Shaping an antibody against a DUF6504 domain-containing protein

How can a binder satisfy a surface where charged groups, aromatic rings and backbone hydrogen-bonding groups lie side by side? That is the problem posed by this site, built mostly from strands, on a DUF6504 domain-containing protein from Verrucomicrobiota. Every structure and binding outcome here is predicted from a model, not measured.

The target sequence is: MFLTPIQVESYAGHKADETPRRFYWQGQWLGVEEVLDRWHQIESKPEWPRADYFKVRASDNHLYLLKHDLESGEWHLGRRW

The starting antibody Fv is: VH: QVQLQESGPGLVKPSETLSLTCTVSGFDIDTELLHWVRQAPGKGLEWLGVIFGEEYISYNTPFTSRLTISVDTSKNQFSLKLSSVTAADTAVYYCARRQQGAFDHWGQGTLVTVSS VL: EIVLTQSPDFQSVTPKEKVTITCRASQSVGSYLHWYQQKPDQSPKLLIKHASTLESGIPSRFSGSGSGTDFTLTINSLEAEDAATYYCQQGGSIHITFGQGTKLEIK

Co-folded model of the target and the binder:
């Protein structure tokens, strides 16, 4: 799985309820046009950090998988379509 | 015209591996979360696992040691293998597509009986 | 694991009556609670997504409400074809869970 660190601006909210508003990728900010799905996941091994995943359609009309590590606060790009 | 269709043997012997395939059409298989759900006769629905792309996979906790879900994008198929089956694994097996947390399309289901 | 508990398990009802089915989650699922109808020998059919959004093609006599931990499916004027088993499902976690089901029969 590709996990590339990204900068994400989110809507104001509680820690586990943060929703991505836009993210920085390949030299530009992309807006989140629609959150197509979201879910809470502990990684496939129990010792891995908790995360929230977001399947989004961005302003470039591509689909992205965004991961928010709830322990570190970091965001990663998992996949693009 | 979204369709999902389960296929595989209807009878499996105890201790062997149950193997099913879901063939999909009407959408790009690697852009959707695809799930296996089963239902023992007269019982409720039990989630087994999900695949998204080739590397994002999650299994229901009781099945982590016995269950493998895989995808073959060239055939528009994803598959389930459940090893070391017992009579408790007798069920109707469904494949389903997840959209925004819900299962908007289901296969027709296939009954798998585990019996000597 | 998020446990969903439905009530009642079974109900025998007269056509034209209002039917209410509840689903309680062991922890908050926000609005990510969905309802399905399943008739004998058929796959489940999505009725309501996100607690209250009626799926396309589903009759308007079906409605849903609730958020957090307490949810309700309502059939406002029961028809004979509504005899089925109804399930709630949470989708807030990737580890999906279903309620135990509520079977409706026609008197």
């Amino acid at each position: 799985m590709f996990l590339t660190p990204i900068q994400v601006e989110s809507y104001a909210g509680h820690k586990a309820d943060e929703t991505p508003r836009r993210f920085y990728w390949q030299g530009q900010w992309l807006g989140v046009e629609e959150v197509l799905d979201r879910w809470h996941q502990i990684e496939s091994k129990p010792e891995w950090p908790r995360a929230d995943y977001f399947k989004v359609r961005a302003s470039d009309n591509h689909l992205y998988l965004l991961k928010h590590d709830l322990e570190s606060g970091e965001w990663h790009l998992g996949r693009r379509w | 015209q979204v369709q999902l269709q389960e296929s595989g043997p209807g009878l499996v012997k105890p201790s062997e591996t149950l193997s099913l395939t879901c063939t999909v059409s009407g959408f790009d298989i690697d852009t959707e979360l695809l799930h296996w759900v089963r239902q023992a006769p007269g019982k409720g629905l039990e989630w087994l696992g999900v695949i998204f792309g080739e590397e994002y996979i999650s299994y229901n906790t009781p099945f982590t040691s016995r269950l493998t879900i895989s995808v073959d994008t060239s055939k528009n198929q994803f598959s389930l293998k459940l090893s070391s089956v017992t009579a408790a694994d007798t069920a109707v097996y469904y494949c389903a597509r997840r959209q925004q947390g819900a299962f908007d399309h289901w296969g027709q289901g296939t009954l798998v009986t585990v019996s000597s | 694991e998020i446990v969903l508990t439905q009530s009642p398990d079974f109900q025998s009802v007269t056509p034209k009556e209002k039917v209410t089915i509840t689903c309680r989650a062991s922890q908050s699922v926000g609005s990510y609670l969905h309802w399905y109808q399943q008739k004998p020998d058929q796959s489940p059919k999505l009725l309501i997504k996100h607690a209250s959004t009626l799926e396309s093609g589903i009759p308007s006599r079906f409605s849903g409400s609730g958020s957090g931990t307490d949810f309700t499916l309502t059939i406002n004027s029961l028809e004979a074809e509504d005899a089925a088993t109804y399930y709630c499902q949470q989708g807030g976690s990737i580890h999906i869970t279903f309620g135990q089901g509520t079977k409706l029969e026609i008197k």

H: and L: mark the binder's heavy and light chains, and target residues have no prefix. Numbering is sequential along each chain. Each step alters the running best, initially the starting design.

Step 1 is H:Leu33Gln, in CDR-H1, where leucine rests against target Trp39. Binding is expected to fall far below the running best. The variant cannot be placed reliably on the target, so its contacts are unknown. A polar amide is probably a poor substitute for hydrocarbon beside the indole ring.

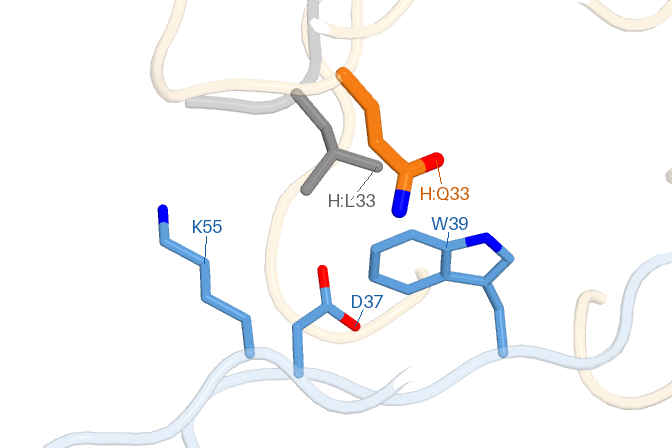
H:Leu33Gln, with the old side chain gray, the new one orange, and target Asp37, Trp39 and Lys55 blue. The close-ups each come from a single predicted structure, whose polar contacts are dashed; a bond that most other predictions lack is treated as absent in the text.

Step 2 is L:Ser31Lys + L:Gly92Leu. The CDR-L1 serine has no lasting contact, while the CDR-L3 glycine shares a backbone hydrogen bond with target His40. Predicted affinity hardly moves, and neither swap is kept. Lysine finds no partner, and leucine simply preserves the backbone bond. Elsewhere, H:Arg98 loses its bonds to Asp37 and Arg38, and H:Tyr56 its bond to Trp39, so the contacts do not explain the level result.

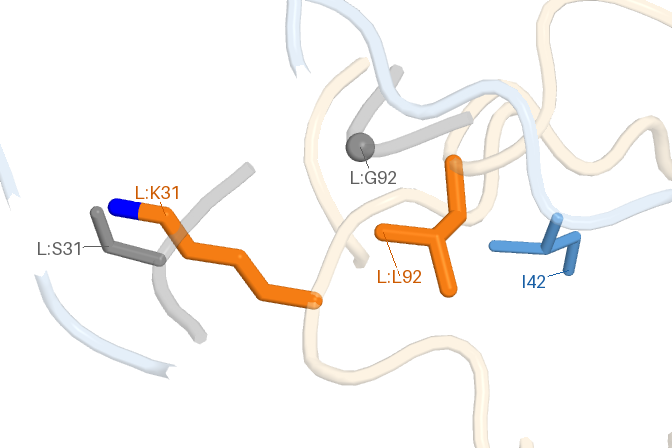
L:Ser31Lys + L:Gly92Leu, shown with target Ile42.

Step 3, H:Phe52Pro, replaces a CDR-H2 ring nestled among target Trp39, Lys55, Leu65 and Trp81. The modelled association deteriorates. No dependable bound structure emerges, but proline may both leave this largely nonpolar patch uncovered and distort the loop.

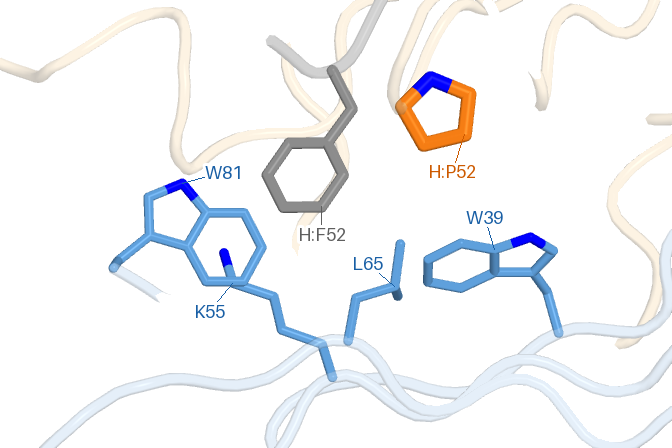
H:Phe52Pro, with target Trp39, Lys55, Leu65 and Trp81.

Step 4 is H:Tyr56Thr + H:Ser58Ile, also in CDR-H2. Tyrosine lies against target Met1, Trp39 and Tyr53 and hydrogen-bonds to Trp39 and Gln41, while serine grazes Gln41. The complex shows about the same predicted binding, and the running best stands. Threonine makes no persistent contact, and isoleucine only brushes Gln41. New contacts from H:Thr31 to Leu63 and from H:Gln100 to the Val35 backbone may offset the missing ring.

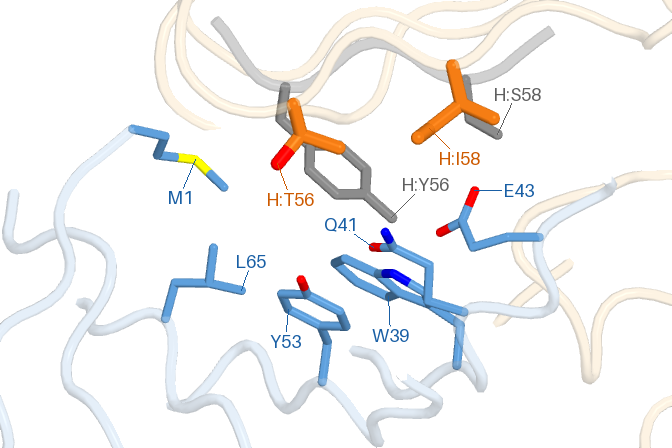
H:Tyr56Thr + H:Ser58Ile, with target Met1, Trp39, Gln41 and Tyr53.

Step 5, H:Tyr56Ser, removes the same well-connected tyrosine on its own. Computed binding is reduced. Serine still bonds to Gln41, which suggests that the ring's packing or its bond to Trp39 is missed when nothing compensates.

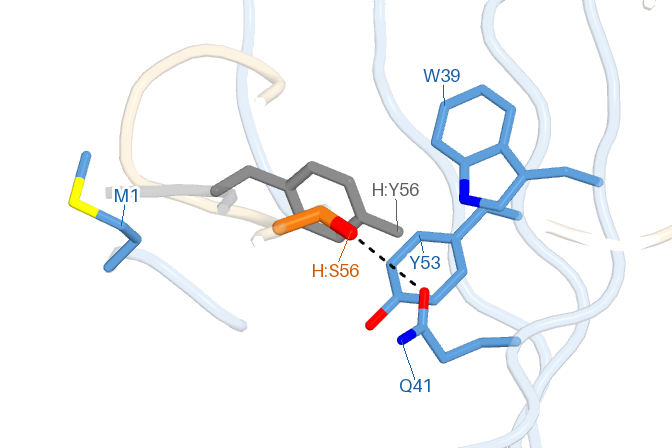
H:Tyr56Ser, with target Met1, Trp39, Gln41 and Tyr53.

Step 6 is L:Tyr32Phe, at a CDR-L1 ring that leans on target Arg38. Binding is expected to decrease. Phenylalanine has no stable contact, and L:Ile94 loses its packing against Gln41. The hydroxyl may help position the ring, even without a hydrogen bond to the target.

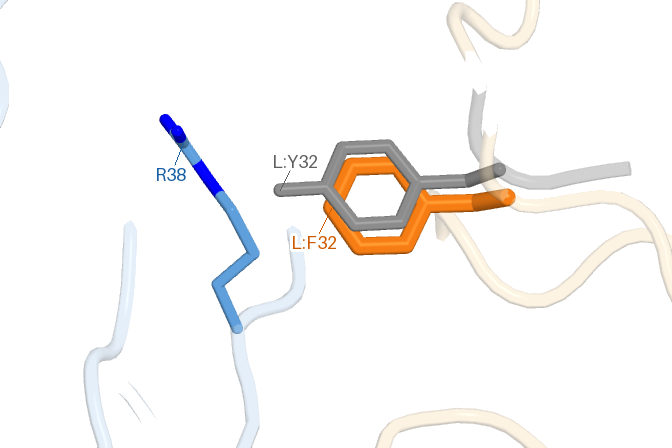
L:Tyr32Phe, with target Arg38.

Step 7 is H:Gln100Ser + L:Ser93Phe. The CDR-H3 glutamine bonds through its backbone to target Asp37, and the CDR-L3 serine skims Trp39 and His40. Predicted affinity moves upward, and both swaps enter the running best. H:Ser100 hydrogen-bonds to the Leu36 backbone, while L:Phe93 covers His40 and Ile42. Either the new bond or the added packing could be responsible.

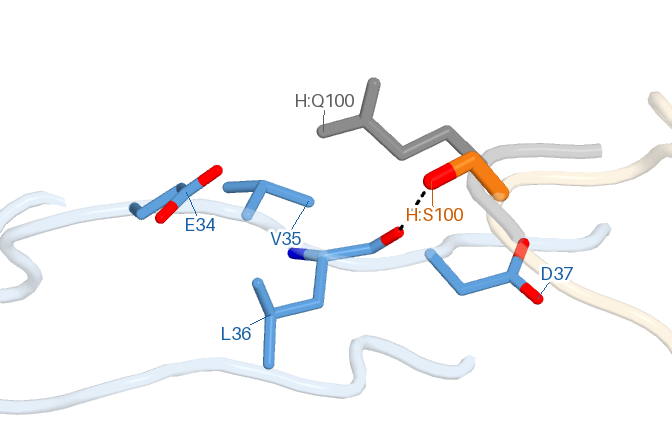
H:Gln100Ser, with target Glu34, Val35, Leu36 and Asp37.

Step 8 is L:Gly92Tyr, where glycine offers only its backbone bond to target His40. The modelled association improves, and the swap is carried forward. Tyrosine keeps that bond and lays its ring against Arg38 and His40. An aromatic face plausibly suits their flat guanidinium and imidazole groups. Leucine, tried in a different background, made no such contacts.

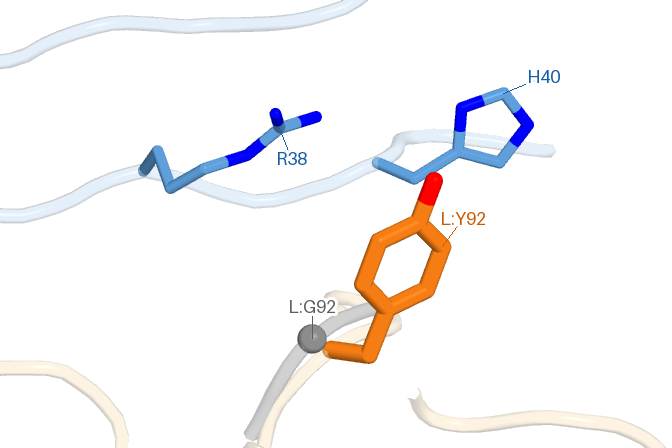
L:Gly92Tyr, with target Arg38 and His40.

Step 9 is H:Glu55Val + H:Arg98Val. The CDR-H2 glutamate forms a salt bridge with target Arg79. The CDR-H3 arginine lies against Asp37, pairs with its charge and bonds to the Arg38 backbone. The complex shows severely impaired binding in the prediction. H:Val55 still touches Arg79, but H:Val98 scarcely reaches Asp37. Hydrogen bonds from H:Tyr56, H:Ser100 and H:Gly101 disappear, although H:Asp30 gains one to Trp81. Lost charge pairing and a loosened CDR-H3 are likely causes, with each swap's share unknown.

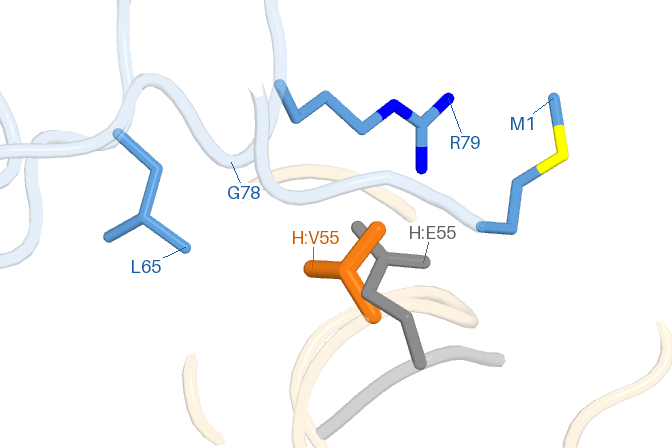
H:Glu55Val, with target Met1, Leu65 and Arg79.

Step 10 is H:Ala102Tyr + L:Phe93Asp. The CDR-H3 alanine has no regular target partner, while phenylalanine covers His40 and Ile42. Computed binding is essentially unaltered, and the pair is not adopted. The new tyrosine also lacks a partner. Aspartate touches Ile42 and bonds to its backbone, and L:Tyr92 now reaches Ile42 too, perhaps making up for the lost ring.

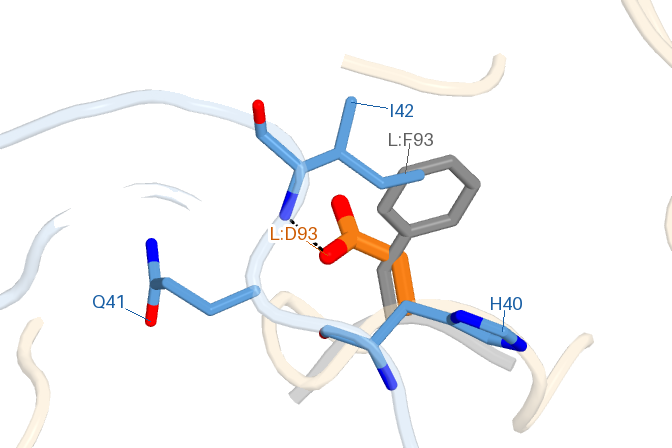
L:Phe93Asp, with target His40, Gln41 and Ile42.

Step 11, L:Phe93Asn, changes only that ring over His40 and Ile42. Binding is expected to stay level with the running best, so phenylalanine remains. Asparagine retains just the Ile42 contact. Apparently this position needs no aromatic ring, at least with L:Tyr92 next door.

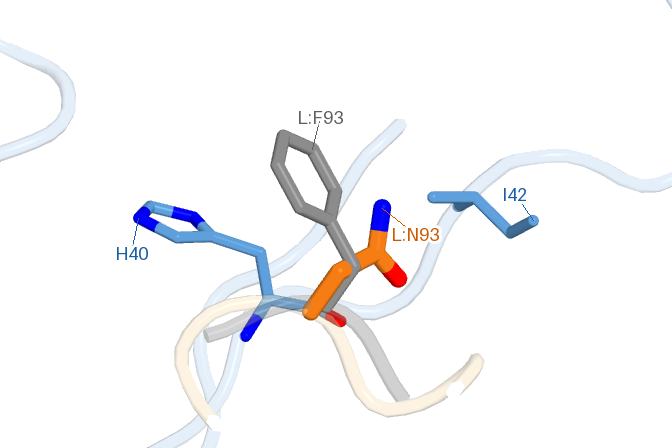
L:Phe93Asn, with target His40 and Ile42.

Step 12 is H:Phe52Tyr + L:Gly91Met. Phenylalanine now sits against target Trp39, Leu65 and Trp81, and the CDR-L3 glycine grazes Arg38. Predicted affinity moves downward. Tyrosine keeps the ring's partners and adds Lys55, while methionine brushes Trp39. However, H:Thr31 loses its packing on Trp81 and H:Ser100 its bond to Leu36. Extra bulk at either position may displace nearby loops.

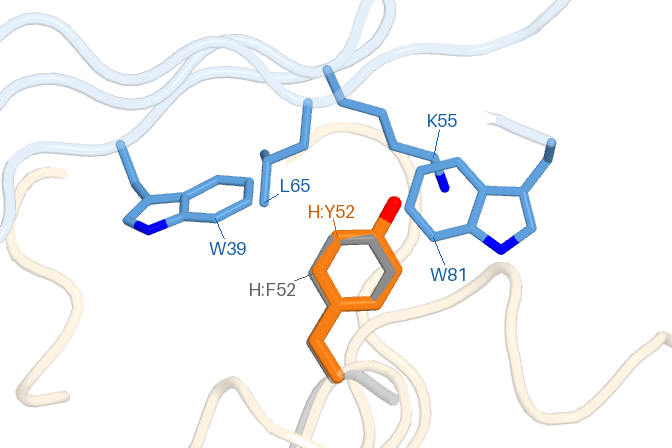
H:Phe52Tyr, with target Trp39, Lys55, Leu65 and Trp81.

Step 13 is H:Leu33Phe + L:Phe93Tyr, changing the leucine on target Trp39 and the ring on His40 and Ile42. The modelled association weakens. Both new residues keep those partners. H:Phe52, though, trades Trp39 for Arg79, and the bonds from H:Asp30 to Trp81 and H:Tyr56 to Gln41 vanish. Since L:93 tolerates other swaps, crowding at H:33 is the likelier cause, but it is not tested alone.

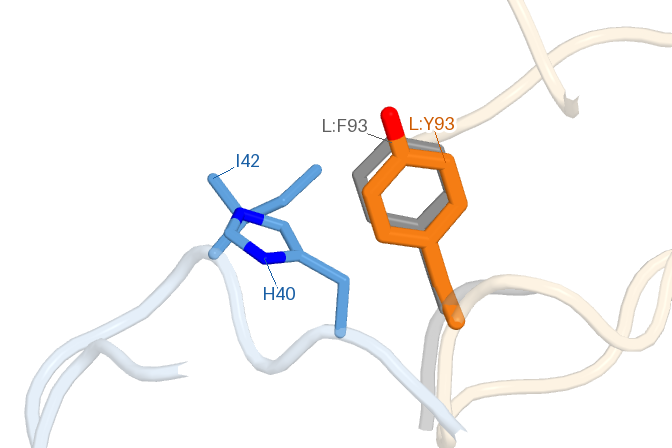
L:Phe93Tyr, with target His40 and Ile42.

Step 14 is H:Ser100His + L:Gly91Phe. Serine bonds to the target's Leu36 backbone, and glycine lies just within reach of Arg38. Computed binding is reduced. Histidine keeps the bond and adds packing against Leu36, while phenylalanine hardly meets Arg38. These contacts do not explain the loss, although both pairs that enlarge L:Gly91 fare worse, hinting at limited room.

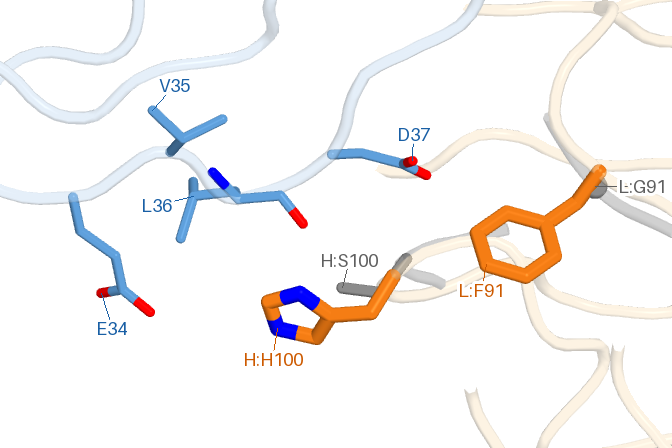
H:Ser100His + L:Gly91Phe, with target Glu34, Val35, Leu36 and Asp37.

Step 15 is H:Phe52Leu + H:Ser58Val. The ring contacts target Trp39, Leu65 and Trp81, while serine has no consistent partner. Binding is expected to increase, and both swaps are kept. Leucine holds Leu65 and Trp81, and valine makes no lasting contact. H:Asp30 gains a hydrogen bond to Trp81, and H:Glu55 one to the Met1 backbone. The smaller leucine may let the loops settle, or valine may steady CDR-H2.

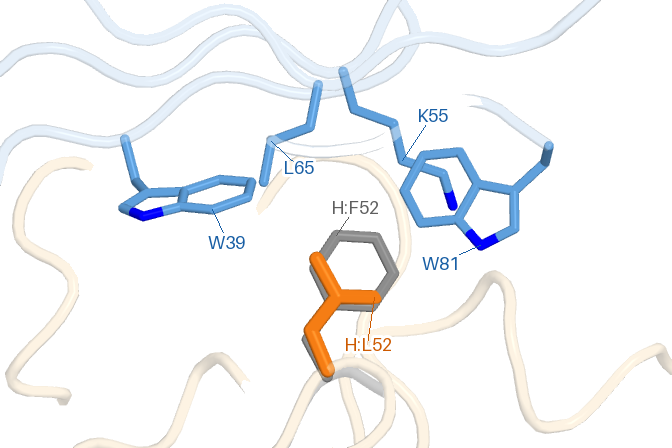
H:Phe52Leu, with target Trp39, Lys55, Leu65 and Trp81.

The best design of the series carries H:Phe52Leu + H:Ser58Val + H:Gln100Ser + L:Gly92Tyr + L:Ser93Phe and is predicted to bind far better than the start.

Its sequence is: VH: QVQLQESGPGLVKPSETLSLTCTVSGFDIDTELLHWVRQAPGKGLEWLGVILGEEYIVYNTPFTSRLTISVDTSKNQFSLKLSSVTAADTAVYYCARRQSGAFDHWGQGTLVTVSS VL: EIVLTQSPDFQSVTPKEKVTITCRASQSVGSYLHWYQQKPDQSPKLLIKHASTLESGIPSRFSGSGSGTDFTLTINSLEAEDAATYYCQQGYFIHITFGQGTKLEIK

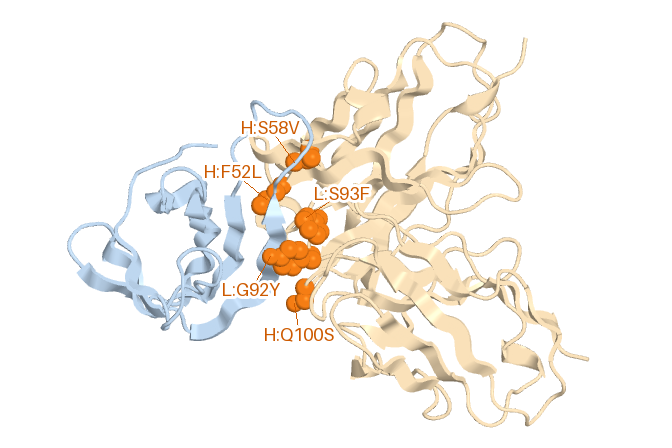
The whole final complex, with the target pale blue, the binder pale orange, and side chains that differ from the start as orange spheres.

For the target's Trp39, Leu65 and Trp81, the predictions favor medium-sized nonpolar side chains at H:33 and H:52, with tyrosine at H:56 alongside. For Arg38 and His40 they favor tyrosines at L:32 and L:92, each supported by a single swap, while the backbones of L:92 and L:94 hydrogen-bond to His40. The favored design also matches charges: H:Asp30 with Arg79, H:Glu32 with Lys55, and H:Arg98 with Asp37, though the first two are never varied. L:93 accepts either phenylalanine or a small polar residue.

The predictions argue against glutamine at H:33, proline at H:52, serine at H:56, phenylalanine at L:32, and stripping the charges from H:55 and H:98 together. More tentatively, since the evidence comes from paired swaps, they disfavor added bulk at H:33 and L:91.